Antibody Fv design against a glutaredoxin family protein

The target, a glutaredoxin family protein from an Actinomycetes bacterium: MQSITVRLIGKPGCHLCDEANLVIEQVVKSFSNVVVEHRNLSEKTEWESEYGDKIPVIHIDDQEFAYWRVDAGALADELLSRGGLPEASESE

The starting antibody Fv: VH: QVQLVESGGGLIQPGGSLRLSCAASGFTISSYYMSWVRQAPGKGLEWVSVIYLSGNTDYADSVKGRFTISRDNSKNTLYLQMNSLRAEDTAVYYCAREPPSGFYFLYWGQGTLVTVSS VL: QSALTQPPSASGSPGQSVTISCTGTSSDIGRNDLVSWYQQHPGKAPKLMIYEVSKRASGVPDRFSGSKSGNTASLTVSGLQAEDEADYYCSSVVSSDKLIVFGGGTKLTVL

Computed backbone of the complex, before any changes:
């Protein structure tokens, strides 16, 4: 069984980073084999040069999936297509 | 069927206050980014304010400190509290919905007119 | 004052093509692909026609098309019809604050 990583590259004080994280957390809770990783833009010089004003950048297993905003349905569909394992539905 | 219905526009004197309402139906207002966009008579569109999923807000510089966007999730209603009104605030005010991952307004109300005149 | 520059008017005859420009900067149109176009008839709310530079909104005829080059986006209306006579607004996103800004509008007249 393979774990899928959803990475949010952002920075402190970024409103859209906070909004994107809310979407990611809600979607990822529906999967048993998906983890969320938060990274700071400043961790890599190449990220600062490539992503500067493009944050938040969302990767799935090191591949760019979205930036600035993320659609919950699109993220869920992509995770399913990559072998994401849905958790059993919960009521209430 | 998504619907947005604005109300609360009217004639007010400079320095006055007015609260606009936008009643939403066909969707849950707290699940979308909601904006106010205004249009002065015979002029173009101007973005005014947005409320995000988290409840965070942003404002155009021209209205900061005077206008407050808010929502009441139990009534599925968006509000714009406008204080210290000026003649240049005269406009039709539209409530508009952005999609979760896009930066465009697919759904608009029909607008409510605010006239600020002595 | 609009952040994006559009010509104040444009015109064409029925069946012809008209292109409306929308010029911004390297901080908005030149930085991202988040350009939209809205049609507005008198007394009506704006209607989304084009989003993300070139994507047509649902129900919009394929004679409406969008493109961009550098800091300038374009809306092309081909096969002009009388009902195309309206005001057209572009919008973009300023990359630094991620806020939507509009152009000043173009009045399209069908001759």
């Amino acid at each position: 069984m393979q774990s899928i990583t959803v990475r949010l590259i952002g920075k402190p004080g970024c409103h859209l980073c906070d909004e994107a994280n809310l979407v990611i957390e809600q979607v990822v809770k529906s999967f048993s084999n998906v983890v969320v990783e938060h990274r700071n833009l400043s961790e890599k010089t190449e990220w600062e040069s490539e992503y500067g004003d493009k944050i938040p950048v969302i990767h799935i297993d090191d591949q760019e999936f979205a930036y600035w905003r993320v659609d919950a349905g699109a993220l869920a569909d992509e995770l399913l297509s990559r072998g994401g394992l849905p958790e059993a539905s919960e009521s209430e | 069927q998504v619907q947005l219905v604005e109300s609360g526009g009217g004639l007010i004197q400079p320095g006055g206050s007015l609260r606009l309402s936008c009643a939403a139906s066909g969707f849950t207002i707290s699940s979308y980014y909601m904006s106010w966009v205004r249009q002065a008579p015979g002029k173009g569109l101007e973005w005014v304010s947005v409320i995000y999923l988290s409840g965070n807000t942003d404002y155009a510089d021209s209205v900061k400190g005077r206008f407050t966007i808010s929502r009441d999730n139990s009534k599925n209603t968006l509000y714009l509290q406008m204080n210290s009104l000026r003649a240049e605030d005269t406009a039709v005010y539209y409530c508009a919905r952005e999609p979760p991952s896009g930066f465009y307004f697919l759904y608009w109300g029909q607008g409510t007119l605010v006239t600020v005149s002595s | 004052q609009s952040a994006l520059t559009q010509p104040p008017s444009a015109s064409g005859s029925p069946g012809q093509s008209v292109t409306i420009s929308c010029t911004g900067t390297s901080s908005d149109i030149g930085r991202n692909d988040l350009v939209s176009w809205y049609q507005q008839h008198p007394g009506k709310a704006p209607k989304l026609m084009i989003y993300e530079v070139s994507k047509r909104a649902s129900g919009v005829p394929d004679r409406f098309s969008g493109s961009k080059s550098g800091n300038t986006a374009s809306l092309t209306v081909s096969g002009l019809q009388a009902e195309d006579e309206a005001d057209y607004y572009c919008s973009s996103v300023v990359s630094s604050d991620k806020l939507i800004v509009f152009g000043g509008g173009t009045k399209l007249t069908v001759l």

Numbering is sequential along each chain. The site on the target combines the helical residues H15, L16, D18, E19, L22, V23, Q26 and A72 with the loop residues D53, W68, R69, V70 and D71. At the start, heavy-chain CDR-H2 meets target E19, and CDR-H3 lies along target W68 to D71, with heavy-chain E98 forming a salt bridge to target R69. The light chain gathers around target W68 and reaches target D53.

All structures and outcomes here are computed predictions, untested by experiment. Each step changes the template, meaning the best design so far, and is judged against it.

Step 1. Heavy-chain Y52D with light-chain L34N is predicted to weaken binding. In the template, heavy-chain Y52 rests against target E19, and light-chain L34 against target W68. The variant has no reliable placement, so its contacts are unknown. An aspartate may be repelled by the nearby glutamate, and a polar asparagine may cover tryptophan less well than leucine does.

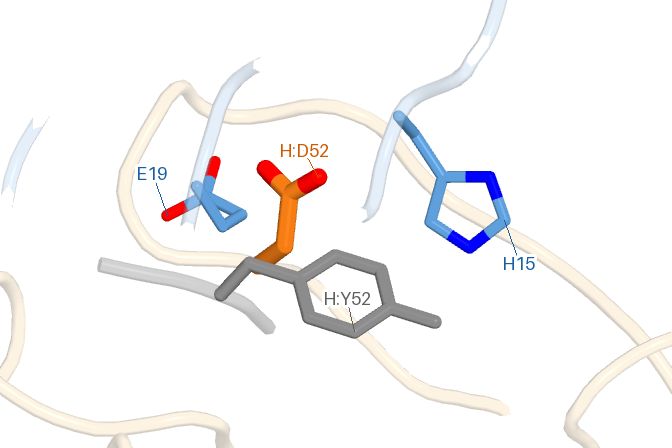
Heavy-chain Y52D near target H15 and E19, with the old side chain gray, the new one orange and target residues blue. In every panel, a dashed line is a polar contact in that particular model; the discussion ignores those that don't recur across predictions.

Step 2. Heavy-chain S54T/G102W is predicted to leave binding about the same. In CDR-H2, T54 keeps the serine's hydrogen bonds to target E19 and adds packing against it. In CDR-H3, W102 keeps the backbone hydrogen bond to target R69, but its ring finds no partner. Heavy-chain Y33, L53 and S101 gain contacts with target E19, L22 and D71, respectively, without a net benefit. The template stays.

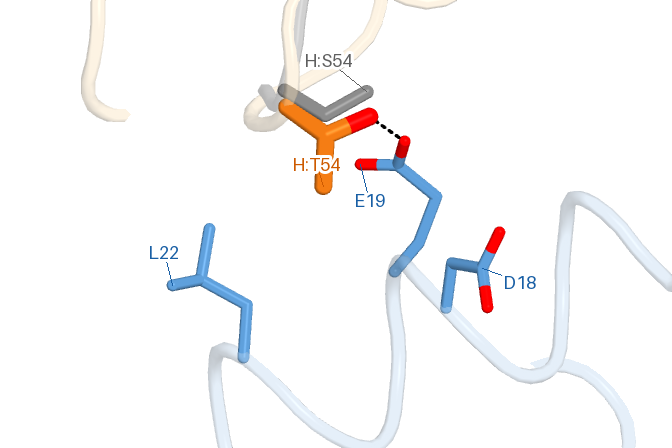
Heavy-chain S54T beside target D18, E19 and L22.

Step 3. A large loss of binding is predicted for heavy-chain S101W with light-chain K98V. The small heavy-chain S101 fits against target R69, V70 and D71, where tryptophan may lack room. Light-chain K98, in CDR-L3, lies against target L16 and W68 and hydrogen bonds to the backbone of target D53. Valine is shorter and cannot make that side-chain bond. No dependable complex emerges to separate these explanations.

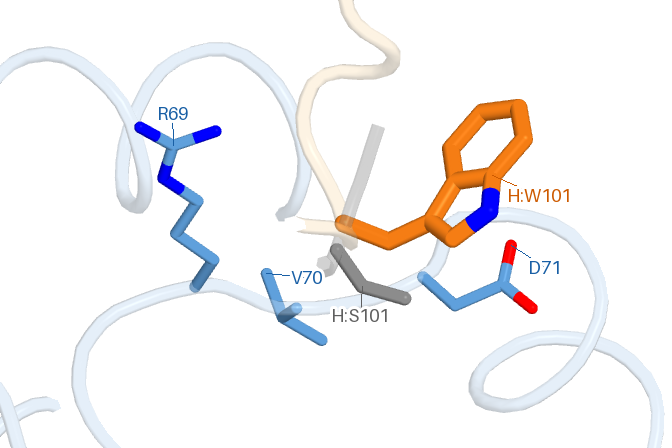
Heavy-chain S101W beside target R69, V70 and D71.

Step 4. Heavy-chain P99T with light-chain N32G/K98F is predicted to be very harmful. Heavy-chain P99 only grazes target R69, though it may help shape CDR-H3. Light-chain N32 touches target W68 from CDR-L1, and glycine removes its side chain. Light-chain F98 trades the lysine's charge and hydrogen-bond donor for a ring. The binding geometry is uncertain, and no single change can be blamed.

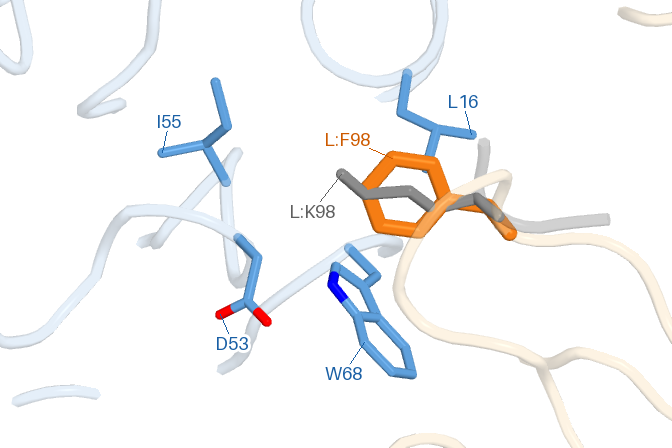
Light-chain K98F among target L16, D53, I55 and W68.

Step 5. Heavy-chain S101G/G102A/F103L sharply weakens predicted binding and leaves the Fv without a settled position. These consecutive CDR-H3 residues normally follow the target loop: S101 lies along R69 to D71, G102 bonds to R69 through its backbone, and F103 covers W68 and R69. Moving the glycine and removing the aromatic ring may disturb both the shape of CDR-H3 and its packing.

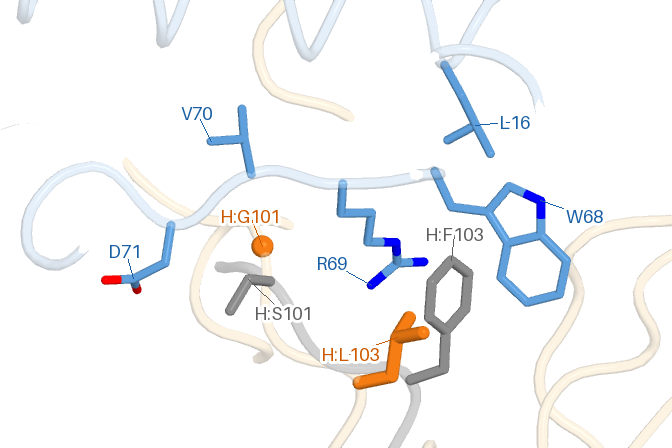
Heavy-chain S101G/F103L near target L16, W68, R69, V70 and D71.

Step 6. Heavy-chain S54E/P99Y with light-chain S95Y is predicted to weaken binding greatly. Heavy-chain S54 hydrogen bonds to target E19, and a glutamate would replace its hydroxyl with a like charge. The tyrosines add bulk where heavy-chain P99 skims target R69 and light-chain S95 meets target W68. Repulsion and poor fit are both plausible, but the modelled complex is too uncertain to show either.

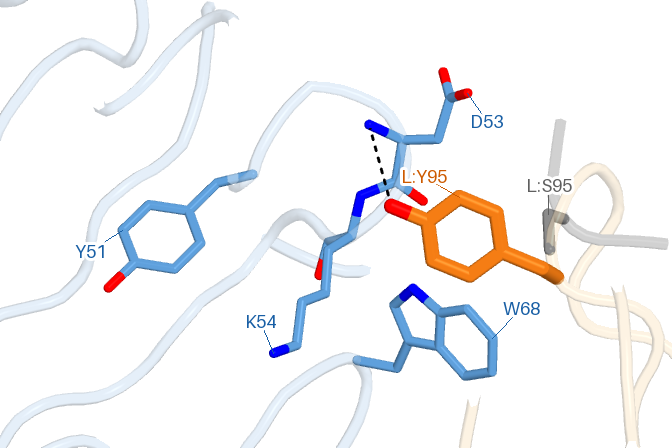
Light-chain S95Y near target Y51, D53, K54 and W68.

Step 7. Binding is predicted to fall with heavy-chain D58T and light-chain R31N. Heavy-chain D58, in CDR-H2, has only a marginal contact with target H15. Light-chain R31, in CDR-L1, forms a salt bridge with target D53, which neutral asparagine cannot reproduce. The variant cannot be placed with confidence, and the paired changes do not establish that this salt bridge is needed.

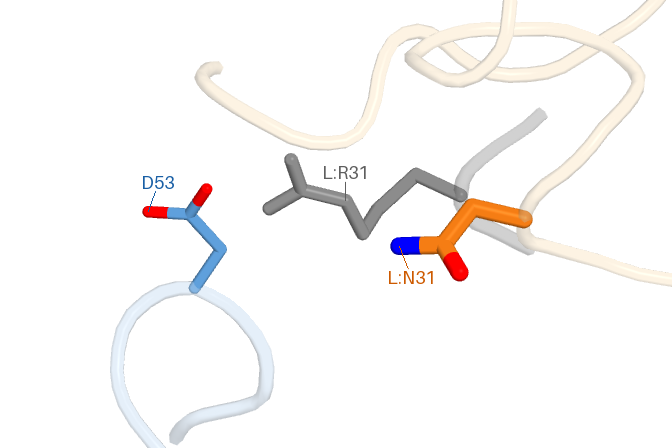
Light-chain R31N near target D53.

Step 8. Heavy-chain Y52R/P100Y is predicted to do considerable harm. Arginine might seem a natural partner for target E19, but it replaces a ring that already lies against that residue. In CDR-H3, P100 lightly touches target R69, V70 and D71, and tyrosine needs much more space. With no trustworthy structure, it is unclear whether lost packing or crowding matters more.

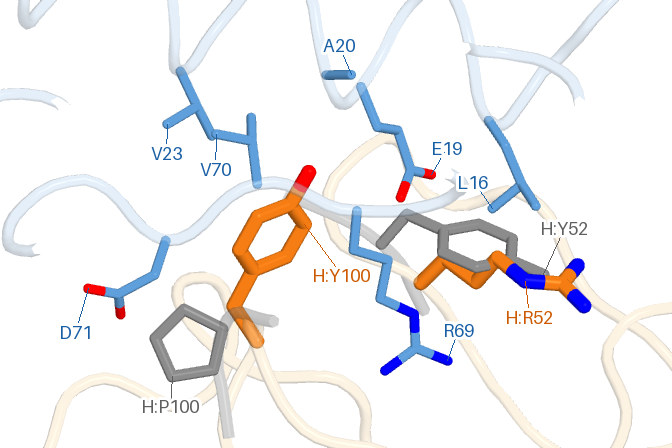
Heavy-chain Y52R/P100Y near target L16, E19, A20, V23, R69, V70 and D71.

Step 9. Light-chain L34Y/K98M is predicted to weaken binding. Both original residues touch target W68. Tyrosine may be too large to take the leucine's place, while methionine keeps much of the lysine's reach but cannot donate its hydrogen bond to target D53. The new contacts are unresolved, so the cause remains open.

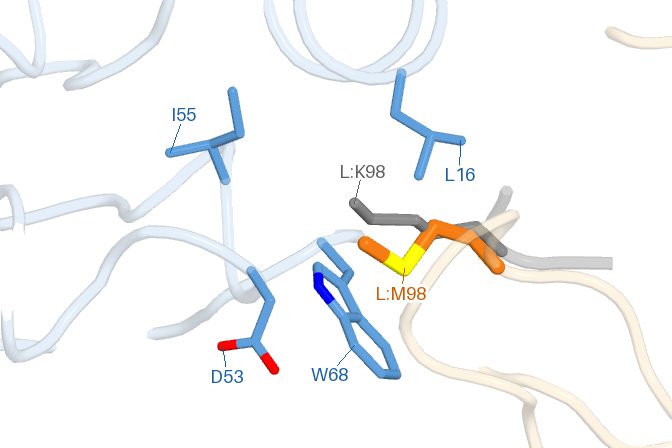
Light-chain K98M among target L16, D53, I55 and W68.

Step 10. Heavy-chain S54T/P100L/S101A is predicted to strengthen binding and becomes the template. T54 preserves the hydrogen bonds to target E19 and now nestles against both E19 and L22, as suits a hydroxyl with an added methyl group. L100 makes only light contacts, now including target V23, and A101 stays against target V70 and D71 while losing R69. Heavy-chain L53 gains packing with target L22, and heavy-chain N56 a hydrogen bond to target E19. Since S54T was also part of the neutral step 2, it cannot be credited alone.

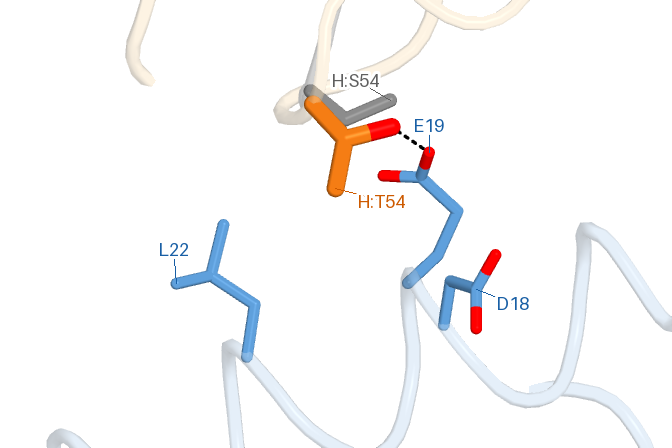
Heavy-chain S54T against target D18, E19 and L22.

Step 11. Heavy-chain N56L with light-chain S96T is predicted to be harmful. In CDR-H2, leucine retains the asparagine's contact with target H15 but loses its hydrogen bond to target E19. In CDR-L3, threonine gives up the serine's faint contact with target D53. The lost hydrogen bond is the likelier cause, suggesting that this edge of the helix prefers a polar partner.

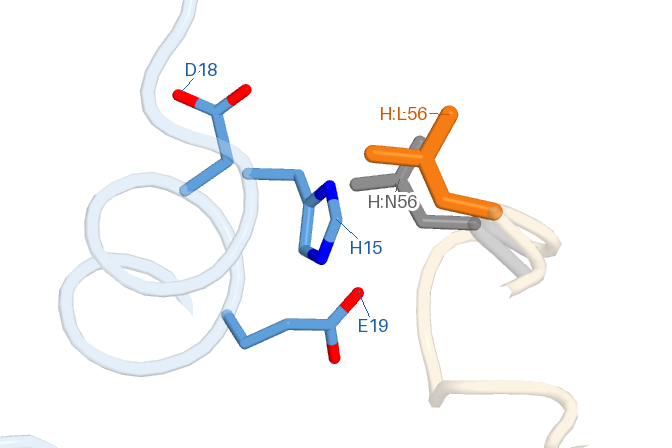
Heavy-chain N56L near target H15, D18 and E19.

Step 12. Predicted binding weakens with heavy-chain G102L and light-chain L34I. Heavy-chain L102 keeps the backbone hydrogen bond to target R69, and light-chain I34 still touches target W68, so the contacts do not explain the loss. Simple bulk at heavy-chain 102 is a doubtful cause, given that step 2 accommodates tryptophan there.

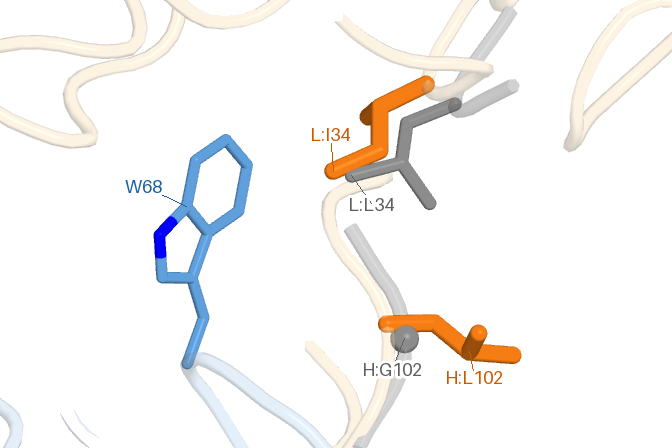
Heavy-chain G102L and light-chain L34I near target W68.

Step 13. Heavy-chain P99H with light-chain R31G is predicted to be helpful, and both changes enter the template. Where proline hardly reached target R69, heavy-chain H99 makes a backbone hydrogen bond to it, and also lies against target D71 and hydrogen bonds to it. A compact ring able to donate a hydrogen bond suits that carboxylate. Heavy-chain T54 gains contact with target D18, and heavy-chain A101 with target R69. These gains appear to outweigh losing the light-chain R31 salt bridge to target D53 and the heavy-chain G102 bond to target R69.

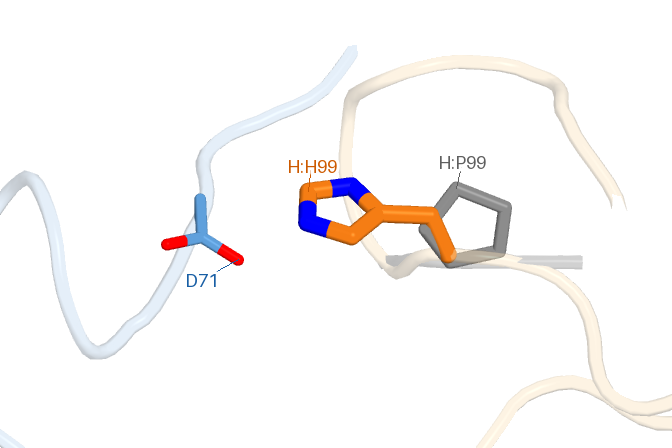
Heavy-chain P99H beside target D71.

Step 14. Heavy-chain L53I/L100P is predicted to weaken binding severely. I53 keeps the leucine's backbone bond to target E19 and its packing with L22. Restoring proline shrinks a light contact spanning target R69 to A72 to R69 alone. Heavy-chain H99 loses its hold on target D71, and heavy-chain A101 leaves target R69. New contacts from heavy-chain Y33, N56 and G102 do not compensate. L100 may matter mainly by letting CDR-H3 present the histidine, although L53I could also be responsible.

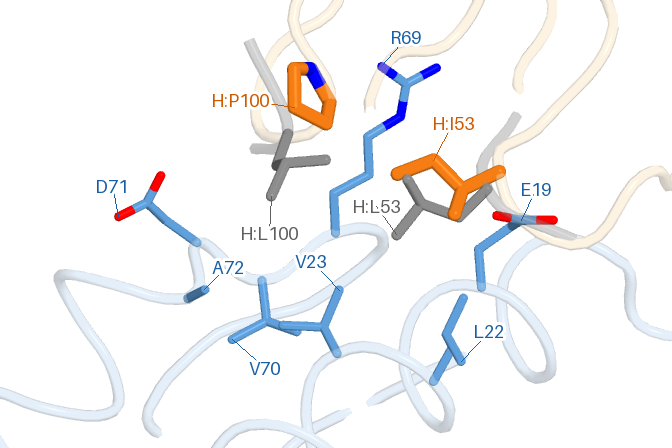
Heavy-chain L53I/L100P near target E19, L22, V23, R69, V70, D71 and A72.

Step 15. Another large drop in binding is predicted for heavy-chain L53I with light-chain K98S. Heavy-chain I53 keeps its backbone bond to target E19 but loses target L22. Light-chain S98 still touches target L16 and W68, as the lysine does in this template. Heavy-chain T54 loses target D18, and heavy-chain H99 again releases target D71, while heavy-chain Y33 and light-chain V93 gain packing. L53I is common to this step and step 14, so its branching close to the backbone may shift the Fv, but it is never tested alone.

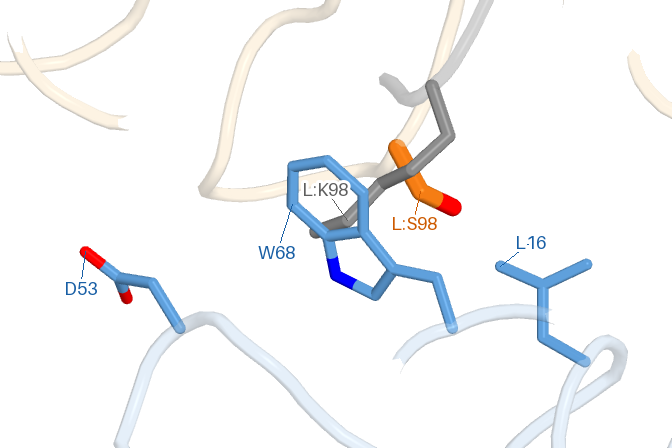
Light-chain K98S near target L16, D53 and W68.

Step 16. Light-chain S95R/K98F is predicted to strengthen binding and is carried into the template. R95 keeps the serine's contact with target W68 and reaches target D53, forming a salt bridge and a hydrogen bond to its backbone. F98 takes over the lysine's place against target L16 and W68, a nonpolar patch suited to a ring. Heavy-chain Y33 gains target E19, while heavy-chain F103 loses target W68. K98F was also part of the loss in step 4, so its value may depend on context, perhaps on arginine supplying the charge near target D53.

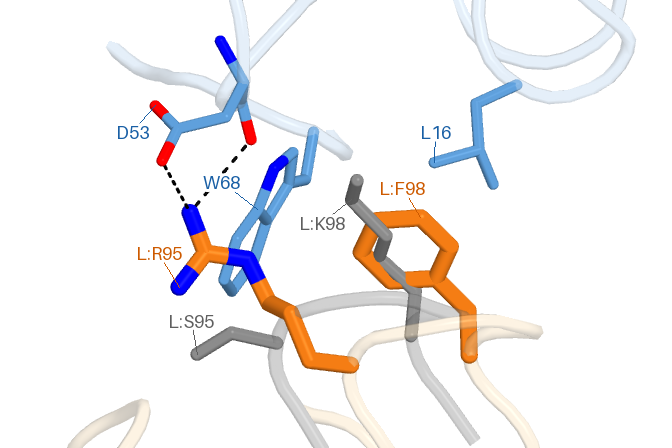
Light-chain S95R/K98F beside target L16, D53 and W68.

Step 17. Heavy-chain Y52R/H99Y is predicted to be highly harmful, and no convincing complex forms in the model. It removes the Y52 ring from target E19 and replaces the histidine that bonds to target R69 and D71. Tyrosine may be too long to meet D71 in the same way. Y52R and tyrosine at position 99 also accompany the large losses in steps 8 and 6, respectively, so either could be the cause.

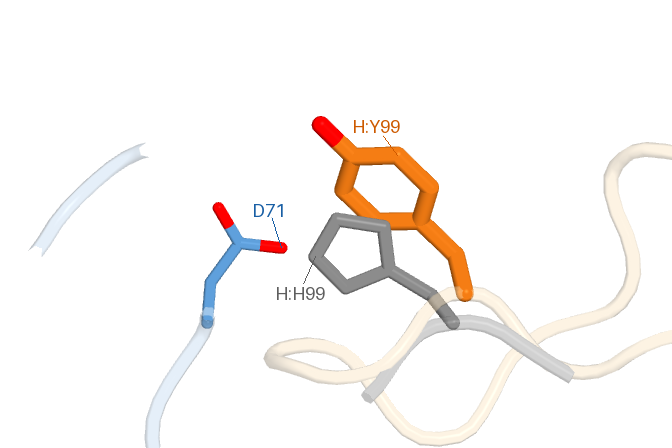
Heavy-chain H99Y near target D71.

The best design is the template from step 16, carrying heavy-chain S54T/P99H/P100L/S101A and light-chain R31G/S95R/K98F. It is predicted to bind far better than the start, with moderate confidence in the modelled interface.

Its sequence: VH: QVQLVESGGGLIQPGGSLRLSCAASGFTISSYYMSWVRQAPGKGLEWVSVIYLTGNTDYADSVKGRFTISRDNSKNTLYLQMNSLRAEDTAVYYCAREHLAGFYFLYWGQGTLVTVSS VL: QSALTQPPSASGSPGQSVTISCTGTSSDIGGNDLVSWYQQHPGKAPKLMIYEVSKRASGVPDRFSGSKSGNTASLTVSGLQAEDEADYYCSSVVRSDFLIVFGGGTKLTVL

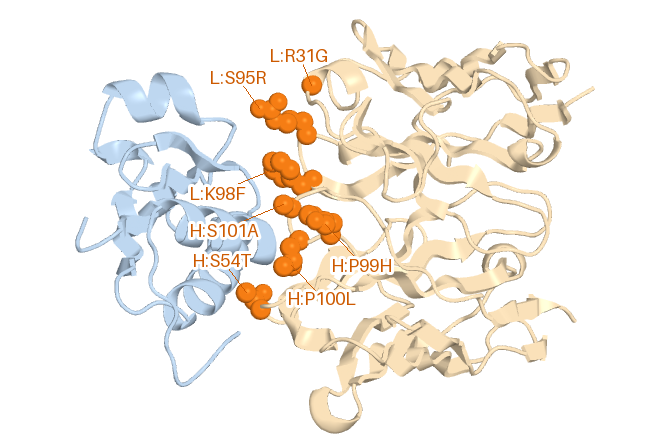
The final complex, with the target pale blue, the Fv pale orange and side chains that differ from the start as orange spheres.

The predictions favor a binder that holds three parts of this target, although the combined changes make each individual preference an inference. On the helix, target E19 and L22 suit a mix of packing and neutral hydrogen bonding: aromatic rings at heavy-chain 33 and 52, leucine at 53 and a small hydroxyl side chain at 54. A polar heavy-chain N56 fits alongside, bonding to target H15 in the final model.

Along target R69 to D71, the predictions favor the heavy-chain E98 salt bridge to R69 and a histidine at heavy-chain 99 bonding to D71. These are accompanied by leucine at 100, a small residue at 101 and phenylalanine at 103. Around target L16 and W68, the favored arrangement is close packing from light-chain N32, L34 and F98, with light-chain R95 supplying a positive charge to target D53.

The models argue against acidic residues facing target E19, replacing heavy-chain Y52 or light-chain L34, isoleucine at heavy-chain 53, tyrosine at heavy-chain 99 or 100, and tryptophan at heavy-chain 101. They also favor preserving the bond from heavy-chain H99 to target D71, whose loss accompanies large predicted drops in binding even when other contacts are gained.